Varying a minibinder against YbeY

The target is endoribonuclease YbeY from Aster yellows witches'-broom phytoplasma.

Target sequence: MIIKIHNQTSFCIKPFKSLLIKMFLPIKEKKIMHLIFVTNEKIQELNSFYRQKNYPTDVLSFHNDLTFFAGLEDNSLGDVFISFPKAQEQAKTFKHSLEREIAFLAVHGFLHLKGYQHRTEEEFQIMLALQEKILQKVGLNLDKTK

Starting binder: GFDFKKQVRAAEAFLKSQVKIKPQSKKAVEEYIEAVLEAPKLSEEEALKRMKEKQQKLADLVKKSGYSEYDKVIFRLLFRLFYRLYEVYLESQ

Computed backbone of the complex, before any changes:
Amino acid sequence: MIIKIHNQTSFCIKPFKSLLIKMFLPIKEKKIMHLIFVTNEKIQELNSFYRQKNYPTDVLSFHNDLTFFAGLEDNSLGDVFISFPKAQEQAKTFKHSLEREIAFLAVHGFLHLKGYQHRTEEEFQIMLALQEKILQKVGLNLDKTK
Amino acid sequence: GFDFKKQVRAAEAFLKSQVKIKPQSKKAVEEYIEAVLEAPKLSEEEALKRMKEKQQKLADLVKKSGYSEYDKVIFRLLFRLFYRLYEVYLESQ
Repeated sequence: MIIKIHNQTSFCIKPFKSLLIKMFLPIKEKKIMHLIFVTNEKIQELNSFYRQKNYPTDVLSFHNDLTFFAGLEDNSLGDVFISFPKAQEQAKTFKHSLEREIAFLAVHGFLHLKGYQHRTEEEFQIMLALQEKILQKVGLNLDKTK
Repeated sequence: GFDFKKQVRAAEAFLKSQVKIKPQSKKAVEEYIEAVLEAPKLSEEEALKRMKEKQQKLADLVKKSGYSEYDKVIFRLLFRLFYRLYEVYLESQ
């Protein structure tokens, strides 16, 4: 799968770009995904607009609705926004690498674009298993990240 | 209460904070926002038809006007946001 990465923060994301491209490369998907790194302030603004929740979140996913996207990019699966500062915070809280946290959030956002949900425990376990399988291919599974 | 006009104007301000609108697309942006603002005055079917027509015109201009790929992401977000705000409006009726 081809991904396009956009950095809308002052943080350096170069260390993570090669990993993310490598992780998505073997995934069989003909549509592209945009992956956007943002600040807490920006993702809070998006969360307020789209979900009426006035706090920063870690990731937001926006599926490409062909009803409203014909003419801009027909080959887009959608857009995934990640708060880089929130990923830093969560990596510390969960005691794993920032590399793993960013990869996890990117895969999580991708699975939401594919129509996976986690409203039930069964749905959650299905998504978790898929996320860990993808992370394992780049050496970022829980057993290897300590 | 949900204030549809206020929310549409806030979304417009968001777009303008993220993207410098090019002169050749300025009228299409204004016409699209106006179609969204007028949507409550129309039937759902007619409102969606007009919003889609103005969105398509704007999308065609954005595609050929030299906007960055990030700018195009912001335009796609705006299209989703106006559709979402209209859905929230309809649910509030």

All structures and effects here come from comparing computed models, and none is measured.

Problem: The binder's Phe14 rests against target Lys42, Glu45, Leu46 and Phe49. A quick check on phenylalanine 14 to tryptophan: gain, loss or wash?

Solution: A predicted wash, so the start remains the running best. Tryptophan keeps only target Leu46 and Phe49, suggesting that this hydrophobic pair matters most to the ring.

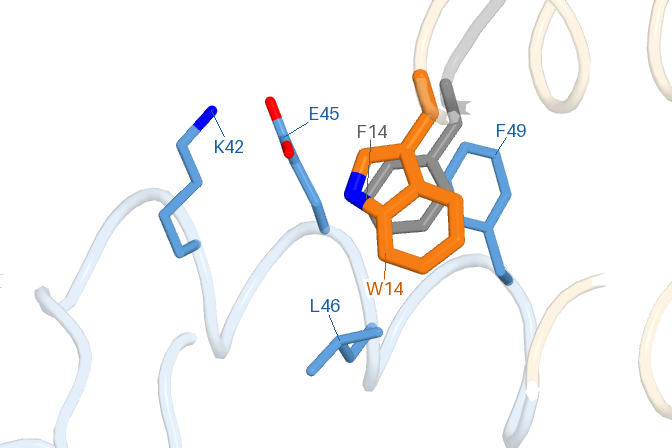
Phenylalanine 14 to tryptophan, with the old side chain gray, the new one orange, and target Lys42, Glu45, Leu46 and Phe49 blue. The close-ups each come from a single predicted structure, whose polar contacts are dashed; only those that persist from model to model count as bonds in the text.

Problem: Binder Ala11 grazes target Phe49, Glu69 forms a salt bridge with target Lys4, and Arg84 brushes target Tyr50 and Gln52. True or false: alanine 11 to glutamate, glutamate 69 to lysine and arginine 84 to threonine together cost binding.

Solution: True, predicted binding falls sharply. Lys69 moves to target His6, Thr84 loses touch, and Glu11 presses on target Phe49. A charge against that ring may be costly, but no substitution is isolated.

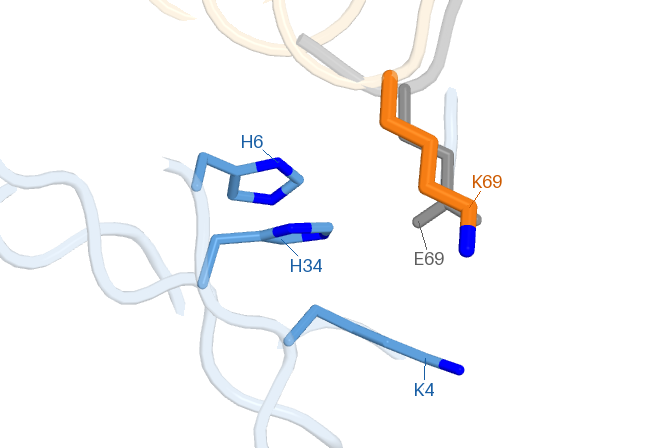
Glutamate 69 to lysine, with target Lys4, His6 and His34.

Problem: Binder Ser17 has no lasting contact with the target. Does serine 17 to arginine enhance binding?

Solution: Yes, predicted binding improves, and Arg17 joins the running best. It forms a salt bridge with target Glu45, probably because its long, positive side chain spans a gap that serine cannot.

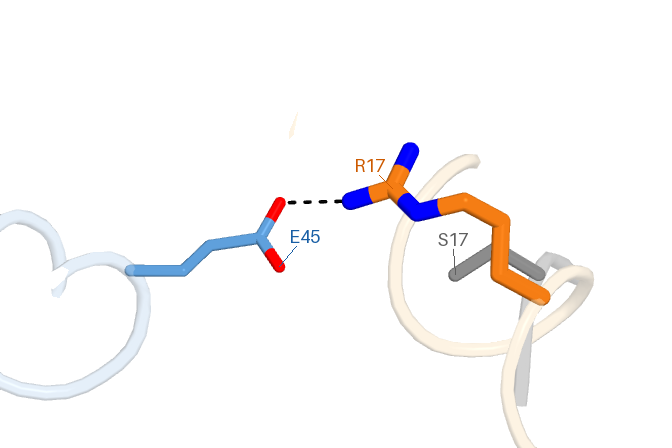
Serine 17 to arginine, with target Glu45.

Problem: Binder Phe14 now touches target Glu45, Leu46 and Phe49, while Gln56 meets target Ala70. Consider phenylalanine 14 to valine with glutamine 56 to isoleucine. Do they raise, lower or preserve binding?

Solution: They lower predicted binding. Val14 reaches only target Phe49, and Ile56 disengages. Both side chains may be too short.

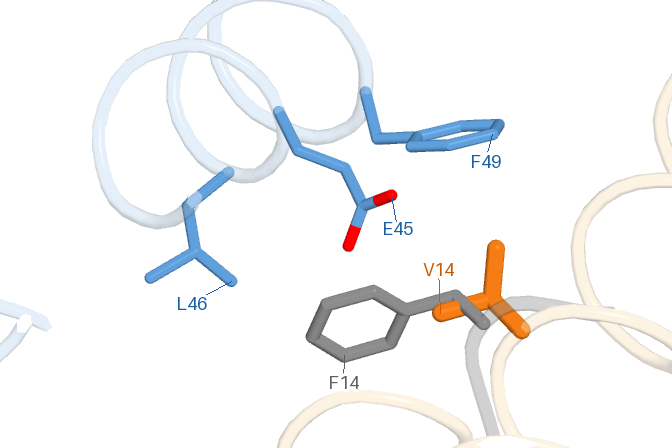
Phenylalanine 14 to valine, with target Glu45, Leu46 and Phe49.

Problem: Binder Phe75 skims target Leu72, and Leu81 lies against target Phe49 and Tyr50. Should we expect phenylalanine 75 to methionine with leucine 81 to phenylalanine to keep, gain or lose binding?

Solution: Binding is expected to hold, and neither substitution is kept. Met75 loses a marginal contact, while Phe81 meets the same two target rings, apparently standing in for leucine.

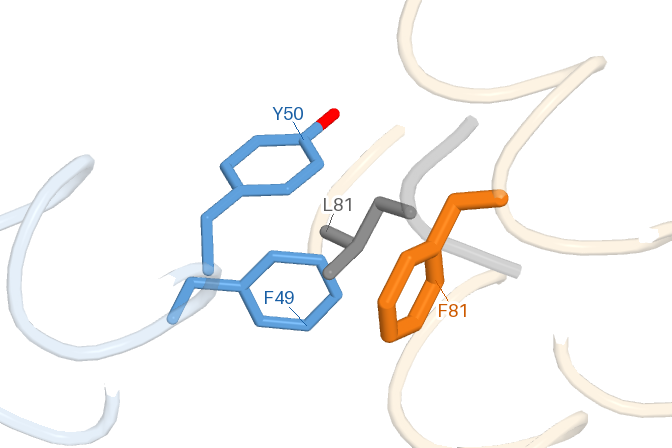
Leucine 81 to phenylalanine, with target Phe49 and Tyr50.

Problem: Binder Lys52 grazes target Thr67, Leu77 touches target Tyr50, Phe62 and Phe81, and Leu81 meets target Phe49 and Tyr50. Do lysine 52 to glutamine, leucine 77 to isoleucine and leucine 81 to tryptophan make the binder less effective?

Solution: Yes, the model finds it less effective. Gln52 disengages, and Ile77 loses both packing and a backbone hydrogen bond with target Tyr50. Binder Trp81 keeps its partners but may be too bulky.

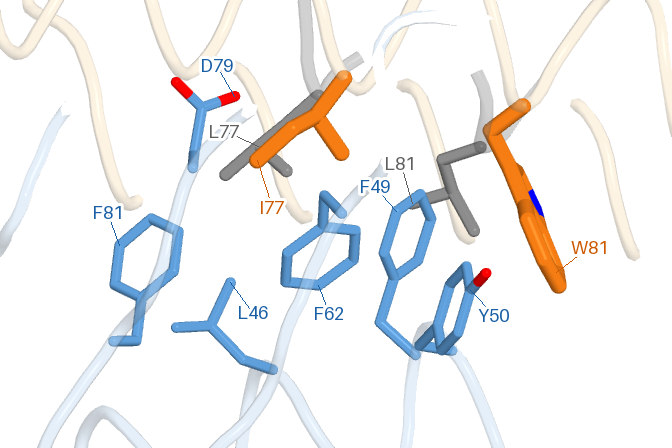
Leucine 77 to isoleucine and leucine 81 to tryptophan, with target Phe49, Tyr50, Phe62 and Phe81.

Problem: Binder Ala10, Gln56 and Glu69 contact target Phe49, Ala70 and Lys4, respectively. Alanine 10 to methionine, glutamine 56 to methionine and glutamate 69 to tryptophan: gain, loss or wash?

Solution: A large predicted loss. The methionines keep the old partners, while Trp69 trades the salt bridge for target His6, His34 and Glu73. A big ring may suit this polar patch poorly, though the blame could be shared.

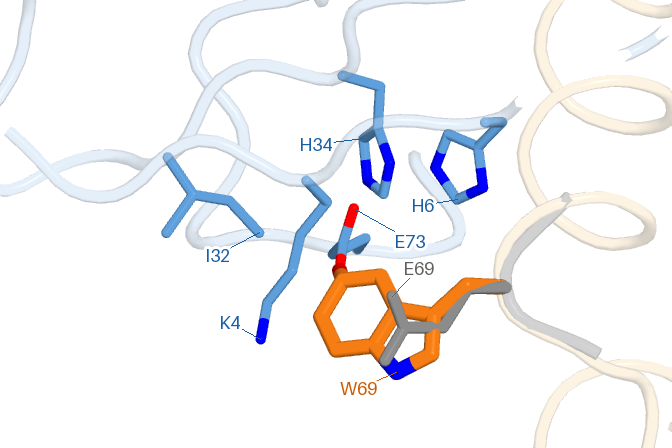
Glutamate 69 to tryptophan, with target Lys4, His6, His34 and Glu73.

Problem: In the running best, Arg84 has no stable target partner. True or false: arginine 84 to lysine costs binding.

Solution: False, predicted binding is retained, and the running best stands. Lys84 keeps the charge and only brushes target Tyr50, probably too lightly to matter.

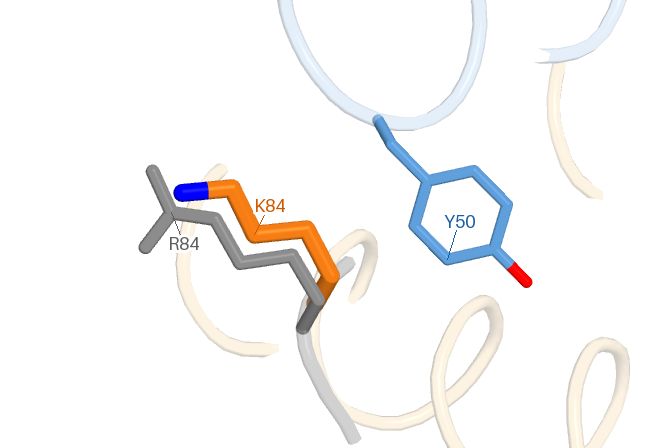
Arginine 84 to lysine, with target Tyr50.

Problem: Binder Ala10 and Phe14 share target Phe49, while Arg76 leans on target Leu72 and pairs with target Glu73 and Asp79. Do alanine 10 to glycine, phenylalanine 14 to leucine and arginine 76 to glutamate enhance binding?

Solution: No, they greatly reduce predicted binding. Glu76 finds backbone hydrogen bonds but loses the salt bridges and puts a negative charge beside target Glu73. Repulsion is a likely contributor, though Gly10 also loosens from target Phe49 and Leu14 misses target Leu46.

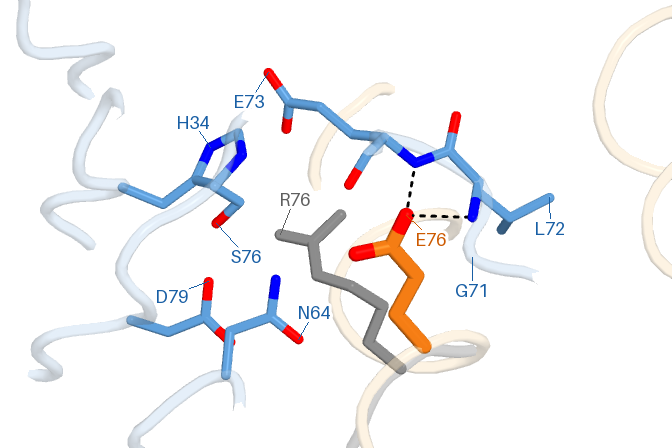
Arginine 76 to glutamate, with target Leu72, Glu73 and Asp79.

Problem: Binder Gln7 and Phe75 lightly touch target Phe49 and Leu72, respectively. Consider glutamine 7 to isoleucine with phenylalanine 75 to methionine. Does binding rise, fall or hold?

Solution: It falls in the model. Neither new residue engages, and binder Ala10 slips off target Phe49. Met75 is tolerated in the fifth round, which hints at Ile7 without isolating it.

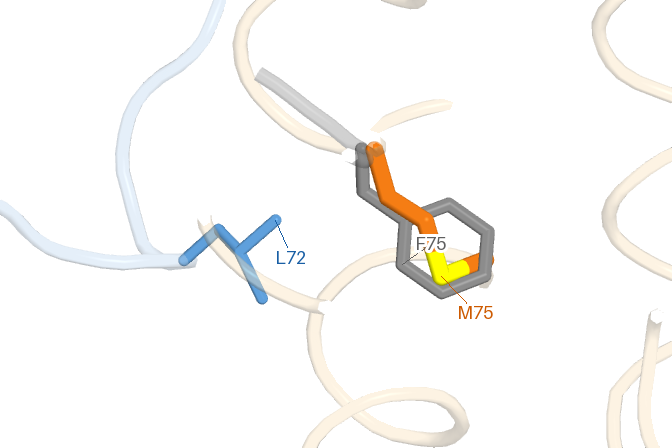
Phenylalanine 75 to methionine, with target Leu72.

Problem: Binder Gln56 meets target Ala70, and Val73 sits on target strand residues His34, Asp79 and Phe81. Is glutamine 56 to lysine with valine 73 to leucine likely to keep, gain or lose binding?

Solution: It is predicted to lose binding. Lys56 lets go, and Leu73 exchanges target Phe81 for Ile36. Either the lost loop contact or a poorer fit on the strands could be responsible.

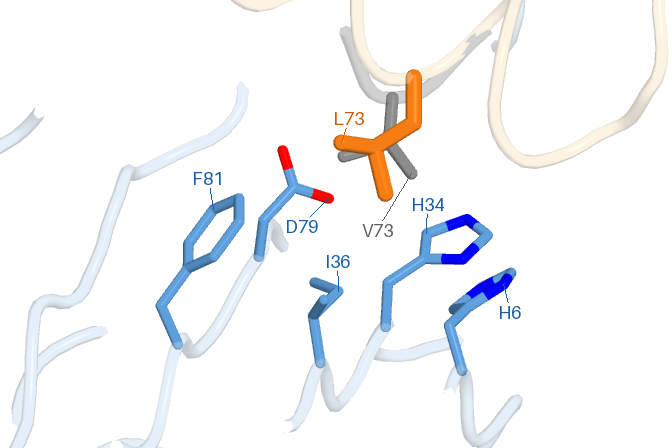
Valine 73 to leucine, with target His34, Ile36, Asp79 and Phe81.

Problem: Binder Phe14 covers target Glu45, Leu46 and Phe49, and Leu81 adjoins target Phe49 and Tyr50. Do phenylalanine 14 to tryptophan and leucine 81 to tryptophan render the binder less effective?

Solution: Yes, predicted binding weakens. Trp81 holds its contacts, but Trp14 leaves target Leu46 and Phe49 and hydrogen bonds to target Glu45. Two large rings may crowd this patch.

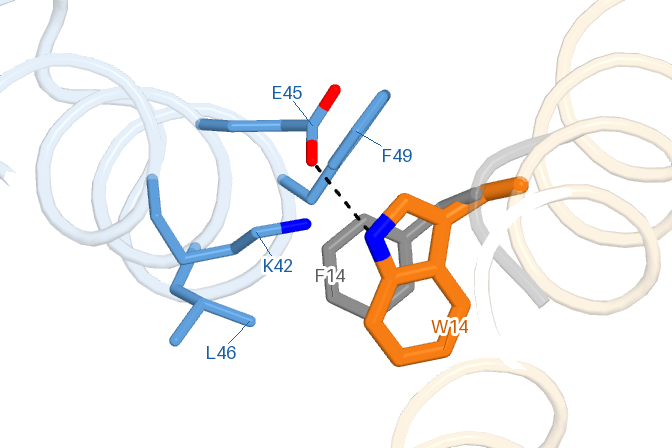
Phenylalanine 14 to tryptophan, with target Lys42, Glu45, Leu46 and Phe49.

Problem: Binder Leu81 touches target Phe49 and Tyr50, while binder Arg84 lacks a regular partner. Leucine 81 to isoleucine with arginine 84 to lysine: gain, loss or wash?

Solution: A predicted gain, and both enter the running best. Ile81 keeps target Phe49, Lys84 settles on target Tyr50, and binder Ala11 and Leu85 close in on Phe49 too. Since Lys84 alone is neutral, isoleucine probably enables the repacking, by itself or with the lysine.

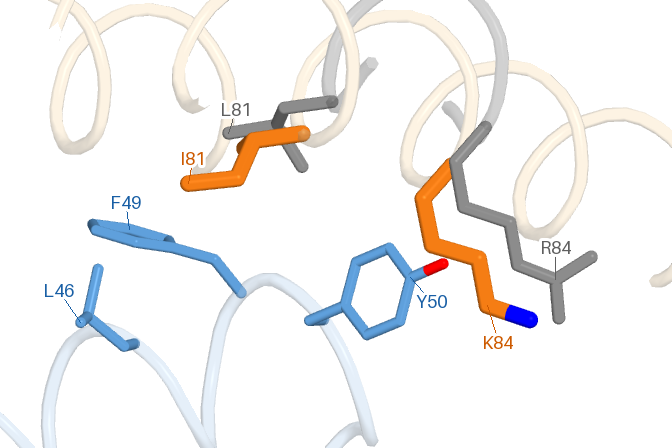
Leucine 81 to isoleucine and arginine 84 to lysine, with target Leu46, Phe49 and Tyr50.

Problem: Binder Glu69 pairs with target Lys4, and Leu77 touches target Leu46, Phe62 and Phe81. Binder Arg80 meets target Tyr50, Phe62, Phe69 and the His63 backbone. True or false: glutamate 69 to aspartate, leucine 77 to valine and arginine 80 to lysine cost binding.

Solution: False, predicted binding improves, and all three are carried forward. Val77 gives up target Leu46 and Lys80 gives up target Tyr50, which binder Ile81 picks up. Their other contacts persist, so the smaller side chains may collectively seat the helix better.

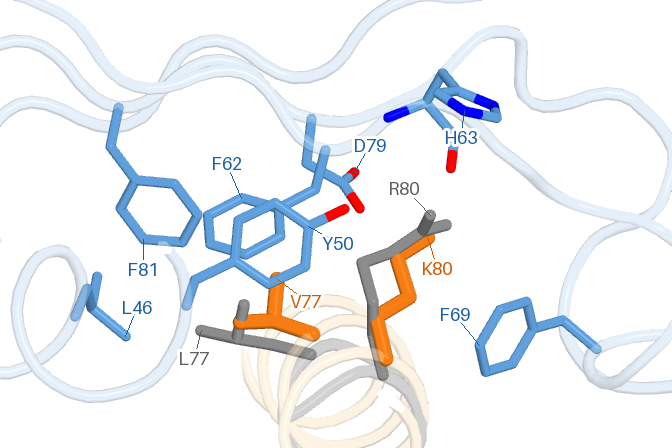
Arginine 80 to lysine and leucine 77 to valine, with target Tyr50, Phe62, His63, Phe69 and Phe81.

Problem: Binder Asp69 makes a salt bridge with target Lys4. Does aspartate 69 to arginine enhance binding?

Solution: No, predicted binding is about the same, and Asp69 stays. Arg69 puts like charges together at target Lys4 without evident penalty. The bridge apparently contributes little, so its loss is a doubtful explanation for the earlier drops.

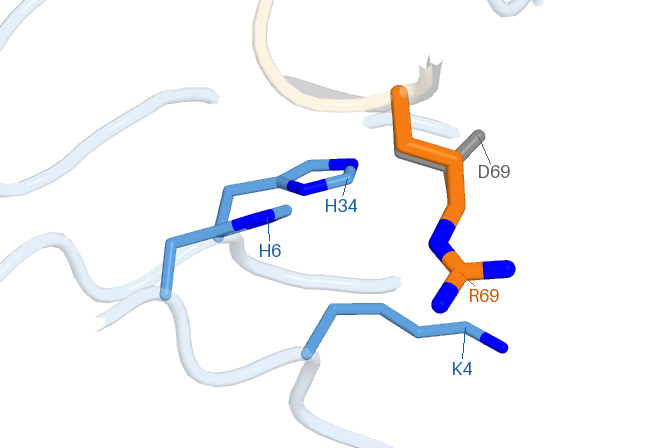
Aspartate 69 to arginine, with target Lys4, His6 and His34.

Problem: Binder Lys52 now hydrogen bonds to the backbone of target Thr67. Consider lysine 52 to glutamine. Does it raise, lower or preserve binding?

Solution: It preserves predicted binding and is not adopted. Gln52 merely grazes target Phe68. The lost bond may be worth little because water can replace it.

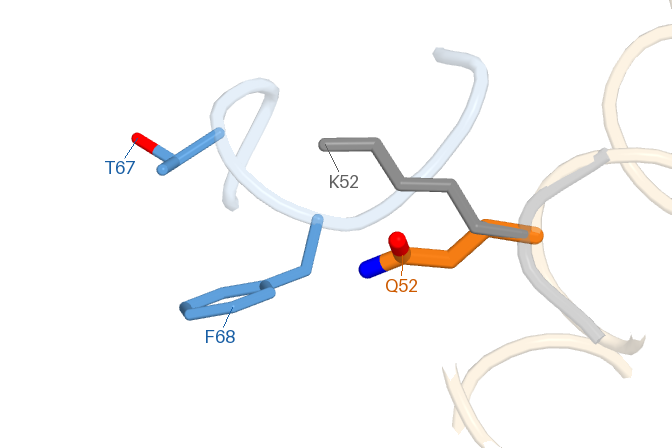
Lysine 52 to glutamine, with target Thr67 and Phe68.

Problem: Binder Ala10 rests on target Phe49, and Tyr83 on target Phe68. Would alanine 10 to lysine with tyrosine 83 to glutamate keep, gain or lose binding?

Solution: It is expected to keep it, leaving the running best unchanged. Lys10 still meets target Phe49, while Glu83 detaches, suggesting that the tyrosine's contact is dispensable.

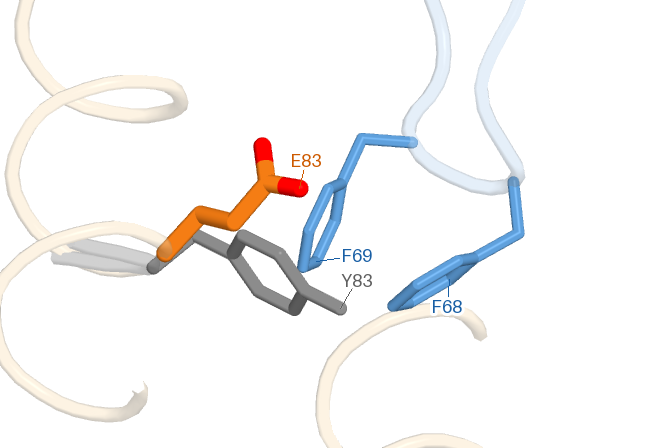
Tyrosine 83 to glutamate, with target Phe68 and Phe69.

Problem: Binder Asp69 pairs with target Lys4, and Tyr83 touches target Phe68. Do aspartate 69 to glutamate and tyrosine 83 to arginine make the binder less effective?

Solution: No, it is modelled as about equally effective, and neither is kept. Arg83 holds target Phe68, while Glu69 only skims target Lys4, His6 and His34. Both positions again look permissive.

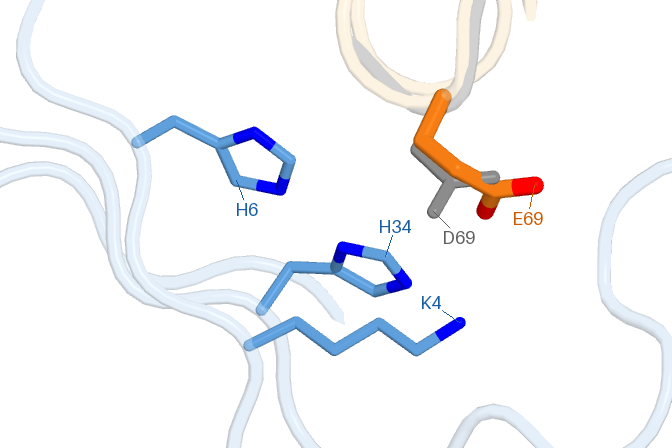
Aspartate 69 to glutamate, with target Lys4, His6 and His34.

Problem: Binder Lys52, Asp69 and Tyr83 contact target Thr67, Lys4 and Phe68, respectively. Lysine 52 to glutamine, aspartate 69 to glutamate and tyrosine 83 to arginine: gain, loss or wash?

Solution: A predicted wash, so the running best stands. Gln52 disengages, Glu69 bridges to target Lys4, and Arg83 brushes target Phe68, consistent with these contacts being secondary.

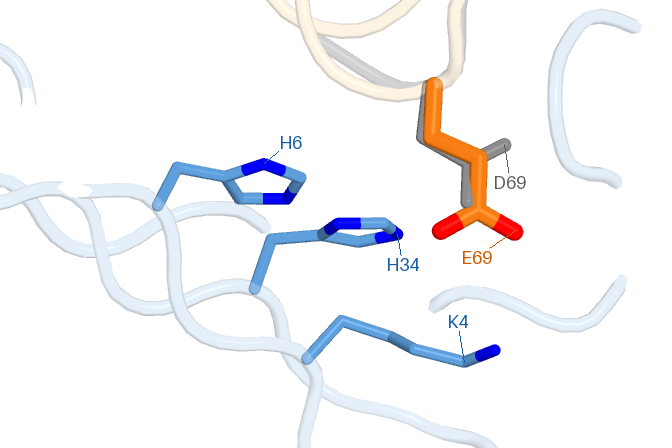
Aspartate 69 to glutamate, beside target Lys4, His6 and His34.

The best design overall carries Arg17, Asp69, Val77, Lys80, Ile81 and Lys84. It is predicted to bind far better than the start, with a confidently modelled interface.

Final binder: GFDFKKQVRAAEAFLKRQVKIKPQSKKAVEEYIEAVLEAPKLSEEEALKRMKEKQQKLADLVKKSGYSDYDKVIFRVLFKIFYKLYEVYLESQ

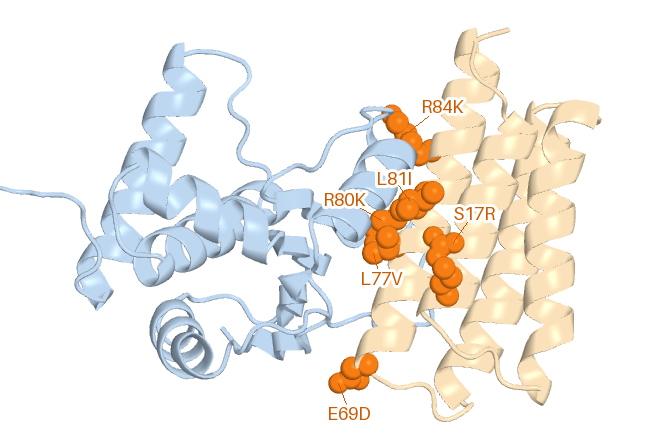
The final complex, with the target pale blue, the binder pale orange, and side chains that differ from the start as orange spheres.

The predictions favor a binder that covers target Phe49, Tyr50, Phe62 and Phe81 with well-fitted hydrophobic side chains: an aromatic ring at binder position 14 and compact, branched residues at 73, 77 and 81, with Lys80 and Lys84 lying against target rings. They also favor positive charge facing the target's acids, with binder Arg17 at Glu45 and binder Arg76 at Glu73 and Asp79. Only Arg17 shows its benefit as a lone substitution.

Binder positions 52, 69 and 83 accept several polar side chains. The choices to avoid, all judged from combined substitutions, are an acid at 76 or 11, tryptophan at 69 or 81, a smaller residue at 14, leucine at 73, and replacing Gln56.